Interviewer: The target is a HIT family protein from Bacteroidota: MASIFTKIINGEIPSYKIAENDQYIAILDAFPLVEGHVLVIPKQEVDKIFDLDKETYSGLMDFAYDIAKAIEKAIPCLRVGVAVVGLEVPHVHVHLVPLNSMDDINFKNPKLQLDSTQMYVIAEKIKSSL

The starting minibinder is: GNFEGRIYRGTYRVLLQLVKDMGDEELEKELKDAESEEEFEEVKEKIIKKAVEWLKENGINTSYEELYKSIN

Co-folded model of the target and the binder:
Amino acid sequence: MASIFTKIINGEIPSYKIAENDQYIAILDAFPLVEGHVLVIPKQEVDKIFDLDKETYSGLMDFAYDIAKAIEKAIPCLRVGVAVVGLEVPHVHVHLVPLNSMDDINFKNPKLQLDSTQMYVIAEKIKSSL
Amino acid sequence: GNFEGRIYRGTYRVLLQLVKDMGDEELEKELKDAESEEEFEEVKEKIIKKAVEWLKENGINTSYEELYKSIN
């Protein structure tokens, strides 16, 4: 059964896309910790990030680097935090989280509920900074 | 007009991305050519009005006021 991220990549489930190439996609997290929380995802469906071959892993992090720079320009924050966890969805995803305090990257926090207009504009802000 | 440095850079950039999404070359040119705050505000209103209808056609139900607030 394809992961939720594979369904998003295939166009079966909508998303707020930031950037995409042949191997990687960046989307807004649908259940964000904070405004500007982005997921960077390889199109290859692999469960654990360190099970990726090194070329795919390195490209993933290079892609994430460019997205993080755009987030930093577009979203007020002290820095962009980076985390890989992966226990909730068995498909590699890199969290990019705008931080103003250590608590902003706490996955136990309640998630923001942003409407579709807010989400669209946040995505446009980040895209405009690429 | 090189007005970008005198306005909120985020607002200008979002409007530019929006006209590119719509494929509206005329509004894109108007935005880039705006030389005053007055000209910028006029083109911003045009873009937001058109974008409300375009977003509805693309599955995002919004209003002028909602989109204006989110952009500014």

Designer: Every structure and binding effect here is computed, not measured.

Interviewer: Is the variant with Q17F and S70F worse at binding than the starting design?

Designer: Yes, it is predicted to be worse. Binder Q17, in helix 2, rests against target K127, and binder S70, in helix 5, against target V121. With both polar side chains replaced by aromatic rings, no reliable binding pose emerges, and neither mutation can be blamed alone.

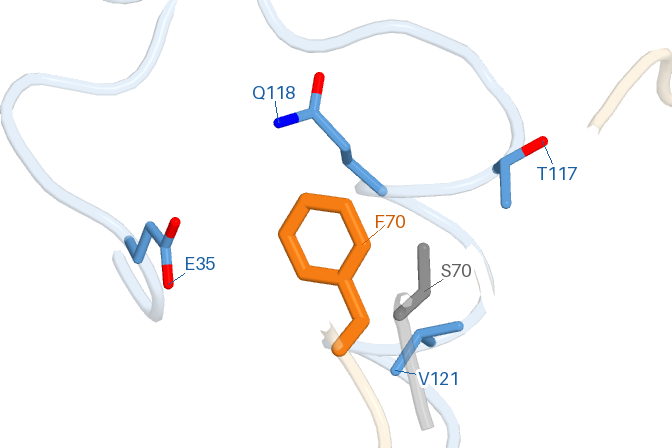
S70F is shown with the old side chain gray, the new one orange, and target E35, T117, Q118 and V121 blue. Here and below, any dashes link polar atoms that lie close in one sampled model; the text follows the consensus of the predictions, so the two can differ.

Interviewer: True or false: the V19A variant binds less tightly.

Designer: False; predicted binding is roughly equal. Neither valine nor alanine at this helix 2 position keeps contact with the target, which may be why trimming it matters little. V19 stays.

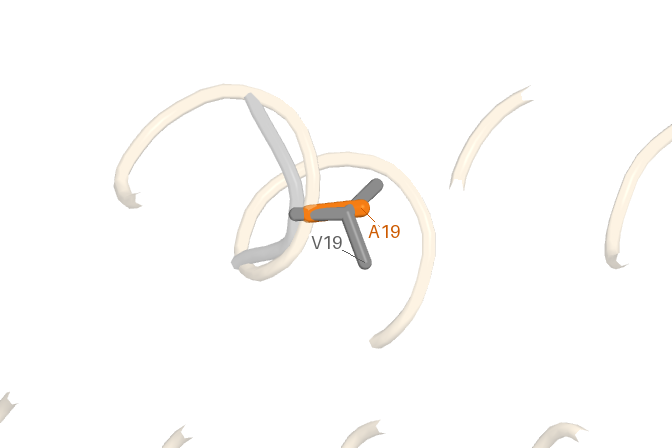
V19A is shown with no target residue near enough to draw.

Interviewer: Is D21S with S70L harmful or helpful?

Designer: Harmful, the prediction suggests. Binder D21, in helix 2, hydrogen-bonds to target Y120 and forms a salt bridge with target K127, though it lies near the target's negative E124. Serine gives up that charge and reach, while leucine adds bulk beside target V121. The variant's placement is uncertain, and the two effects cannot be separated.

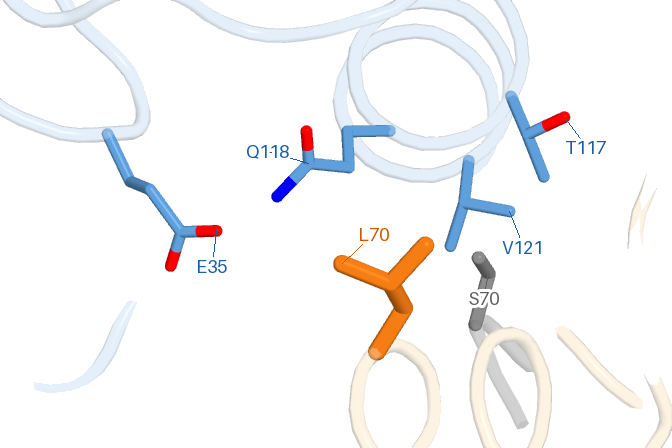
S70L is shown with target E35, T117, Q118 and V121.

Interviewer: Would R13L with S70A be a step backward?

Designer: Yes, modelled binding worsens. Binder R13, in helix 2, only grazes target S128 and S129. Leucine removes its charge, and alanine removes the hydroxyl near target V121. No dependable complex results, and those modest contacts don't explain why.

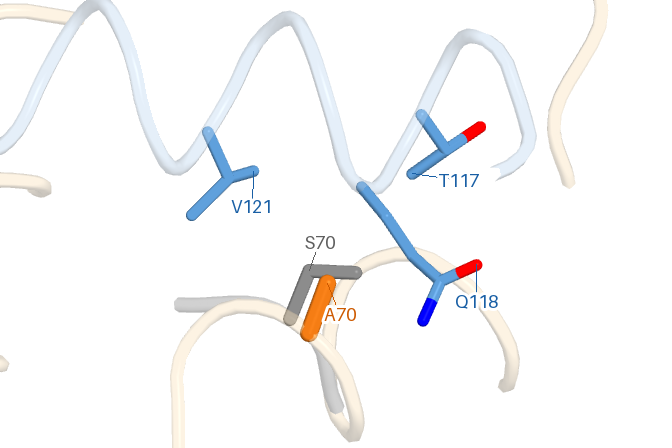
S70A is shown with target T117, Q118 and V121.

Interviewer: Does binding rise after D21Q and L55I?

Designer: No, it is predicted to fall. Glutamine cannot keep the salt bridge to target K127, and isoleucine reshapes binder L55, which leans on target Y120 from helix 4. Either could unsettle the fit around that tyrosine, but the new contacts are unclear.

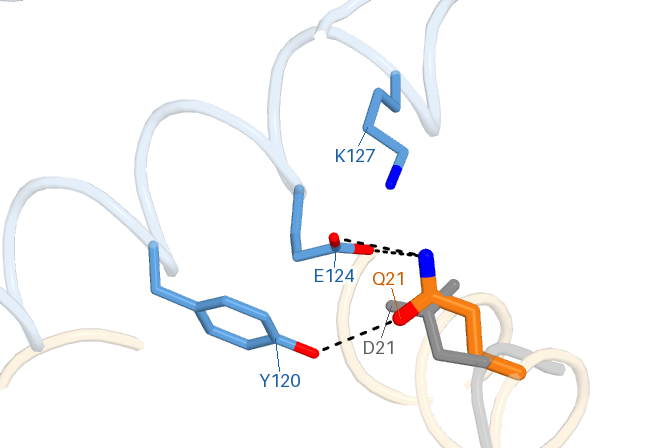
D21Q is shown with target Y120, E124 and K127.

Interviewer: After I60T, how well does the binder bind?

Designer: Probably less well, by the prediction. Binder I60 sits in a loop, nestled against target S116 and Y120. Threonine is smaller and more polar, so lost hydrophobic contact is a plausible cause, though there is no trustworthy pose to confirm it.

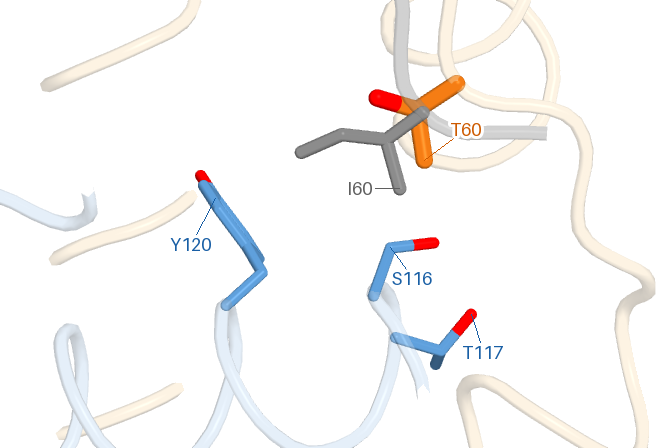
I60T is laid onto the earlier design's pose, with target S116, T117 and Y120.

Interviewer: Is the L55Y variant worse at binding?

Designer: Yes, it is computed to be worse. Leucine fits against target Y120, whereas the variant finds no convincing placement. A larger, rigid ring with a hydroxyl may not suit that space.

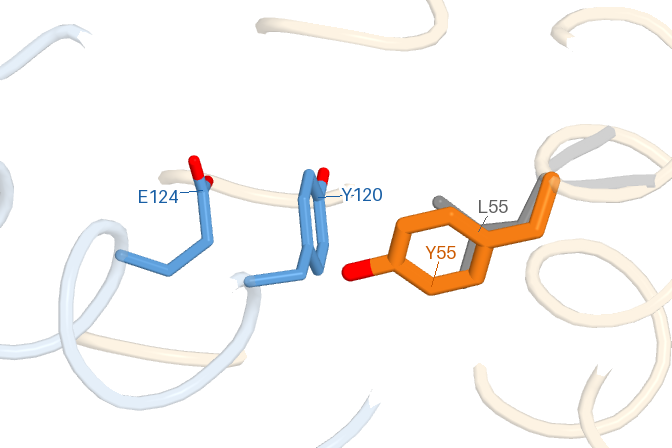
L55Y is laid onto the earlier design's pose, with target Y120 and E124.

Interviewer: True or false: E66D loosens binding.

Designer: False; expected binding is about equal. Binder E66, in helix 5, just brushes target T117, and the shorter aspartate does likewise with the same charge. The starting sequence remains the working design.

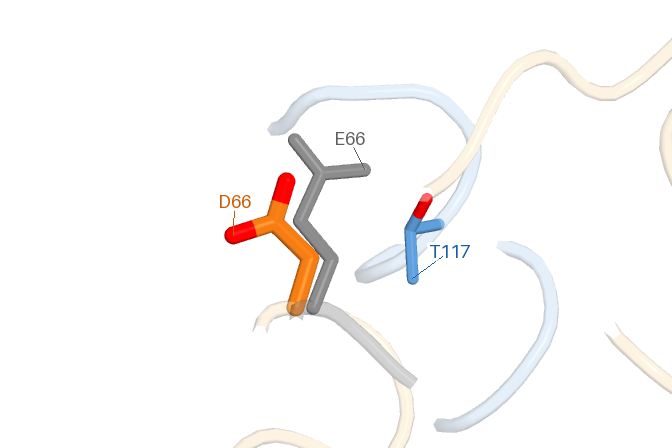
E66D is shown with target T117.

Interviewer: Do L55E and S70A together harm or help?

Designer: They apparently harm predicted binding. Glutamate puts a charge where leucine meets target Y120, and alanine shrinks the side chain facing target V121. Burying a charge is usually costly, but with two mutations and an unresolved pose, that is only an inference.

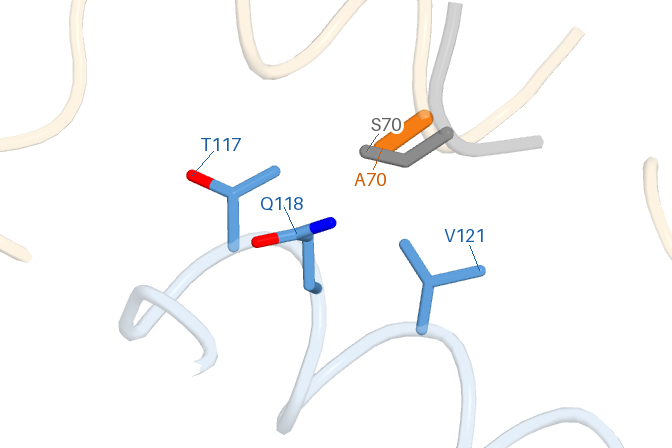
S70A is shown beside target T117, Q118 and V121.

Interviewer: Would Q17R with L18M be a step backward?

Designer: No, a predicted step forward. Where glutamine lay against target K127, arginine forms a salt bridge with target E124 and touches target S128, despite the nearby positive charge of K127. Next door in helix 2, methionine keeps leucine's contact with target Y120. The new charge pair is a plausible reason, but neither mutation is isolated. Both enter the working design.

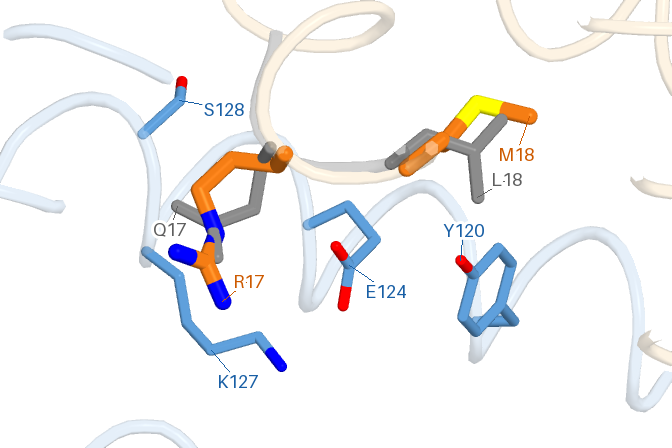
Q17R and L18M are shown with target Y120, E124, K127 and S128.

Interviewer: From there, does binding rise after D21H and E66D?

Designer: No, computed binding falls. Binder D21 hydrogen-bonds to target Y120 near target E124, and binder E66 now lies near the target's like-charged D115. The variant cannot be placed reliably. Since E66D was neutral earlier, suspicion falls on histidine disturbing the hydrogen bond, although the background has changed.

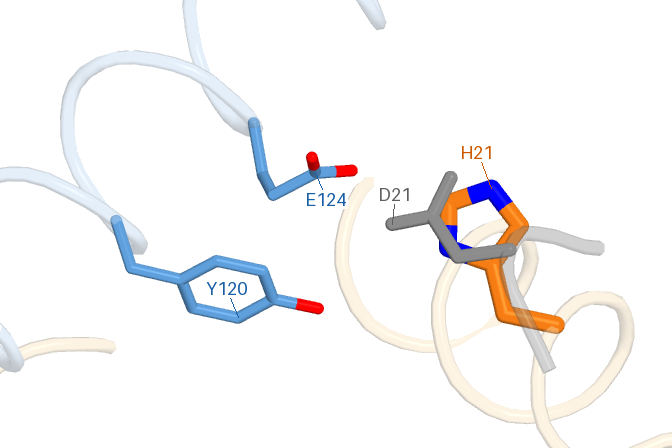
D21H is shown with target Y120 and E124.

Interviewer: How well does it bind after M18W and D21L?

Designer: Probably far less well than the working design, according to the prediction. Both original residues meet target Y120. Tryptophan may crowd it, and leucine's side chain cannot hydrogen-bond to it, but no clear pose shows which matters.

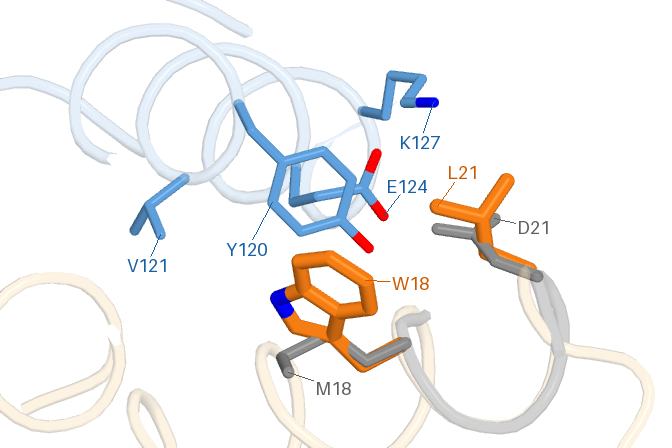
M18W and D21L are laid onto the earlier design's pose, with target Y120, V121, E124 and K127.

Interviewer: Is the variant with R17D and M18R a worse binder?

Designer: Yes, it is predicted to be far worse. Aspartate would face target E124 with a like charge in place of a salt bridge, and arginine would bring a charge to methionine's contact with target Y120. Both seem unfavorable, though the resulting arrangement is uncertain.

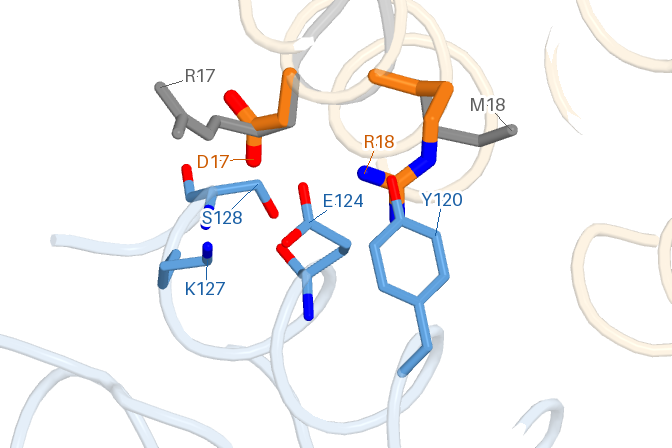
R17D and M18R are laid onto the earlier design's pose, with target Y120, E124, K127 and S128.

Interviewer: True or false: S70L alone makes the working design bind less tightly.

Designer: False; it is predicted to bind far more tightly, and the mutation is kept. Leucine retains serine's contact with target V121 and the backbone hydrogen bond to target K125, and also reaches target T117 and Q118. Elsewhere, binder W54 gains contact with target Y120, and binder I60 and E66 with target T117. Leucine seems to cover a patch that serine leaves open. Its earlier loss alongside D21S may therefore reflect that partner mutation, or the absence of binder R17 and M18.

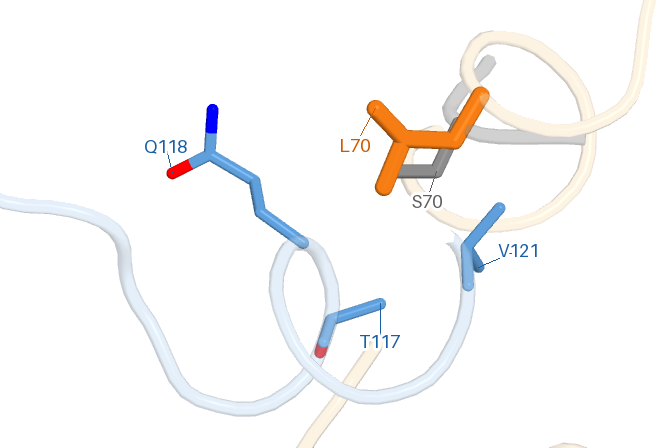
S70L is shown with target T117, Q118 and V121.

Interviewer: Is M18D with L70Y harmful or helpful?

Designer: Very harmful, going by the prediction. Aspartate puts a short, charged group where methionine meets target Y120, while tyrosine may be too bulky for leucine's place on target T117, Q118 and V121. No credible pose emerges, and either could be responsible.

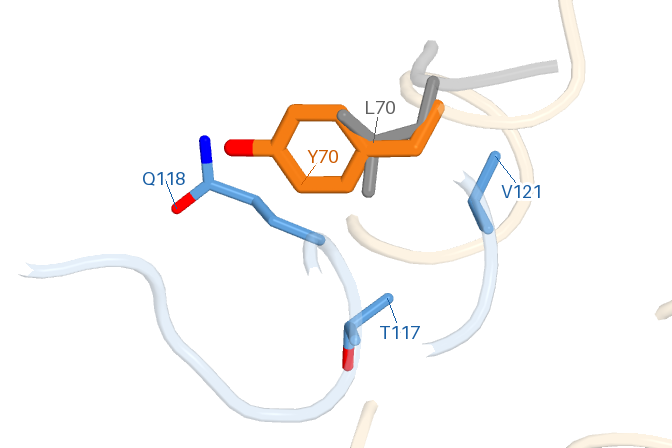
L70Y is shown with target T117, Q118 and V121.

Interviewer: Would G10L with E66Q set the binder back?

Designer: No, modelled binding moves forward. Binder G10, in helix 2, has no lasting target contact, whereas leucine reaches target A74 and K125. Glutamine still touches target T117 and swaps a like-charge encounter with target D115 for a hydrogen bond. Binder R13 also gains a hydrogen bond to target S129, and binder V14 and R17 settle against target E124. Added packing and relieved repulsion may both contribute, and both mutations are kept.

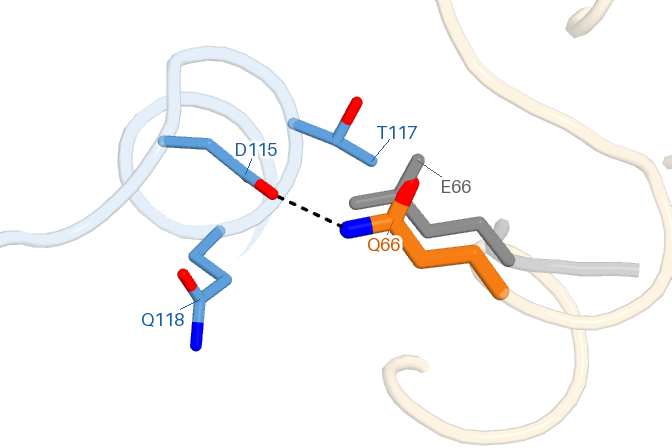
E66Q is shown with target D115, T117 and Q118.

Interviewer: Which design is best overall?

Designer: The one carrying G10L, Q17R, L18M, E66Q and S70L, which has a confidently modelled interface and is predicted to bind far better than the start: GNFEGRIYRLTYRVLLRMVKDMGDEELEKELKDAESEEEFEEVKEKIIKKAVEWLKENGINTSYEQLYKLIN

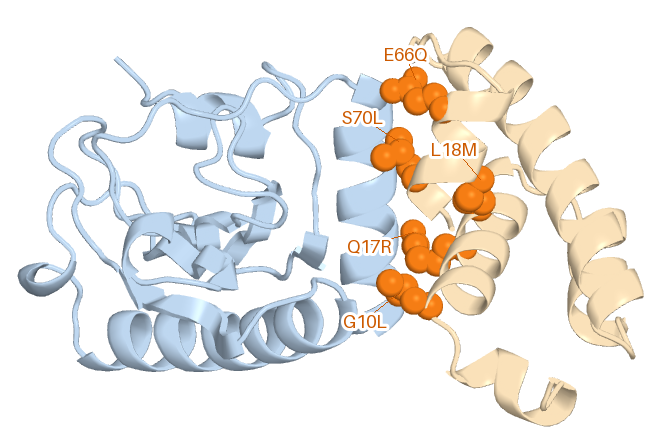
The final complex is shown with the target pale blue, the binder pale orange, and side chains that differ from the start as orange spheres.

Interviewer: What does this target want from a binder?

Designer: The predictions favor nonpolar coverage of the target helix running from S116 to S129. Binder M18, W54, L55 and I60 gather around target Y120, and binder L10 reaches target A74 and K125. Binder L70, over target T117, Q118 and V121, is the only gain traced to a single mutation.

They also favor matched polar partners around that packing: binder R17 for target E124, binder D21 for target Y120, and a neutral Q66 for the target's acidic D115. Binder T62 and R13 add hydrogen bonds at opposite ends of the helix.

They disfavor tyrosine at binder position 55 and threonine at 60. Replacing binder D21, putting an acid at 17, or putting a charge or a large ring at 18 also looks risky, though that evidence comes only from paired mutations.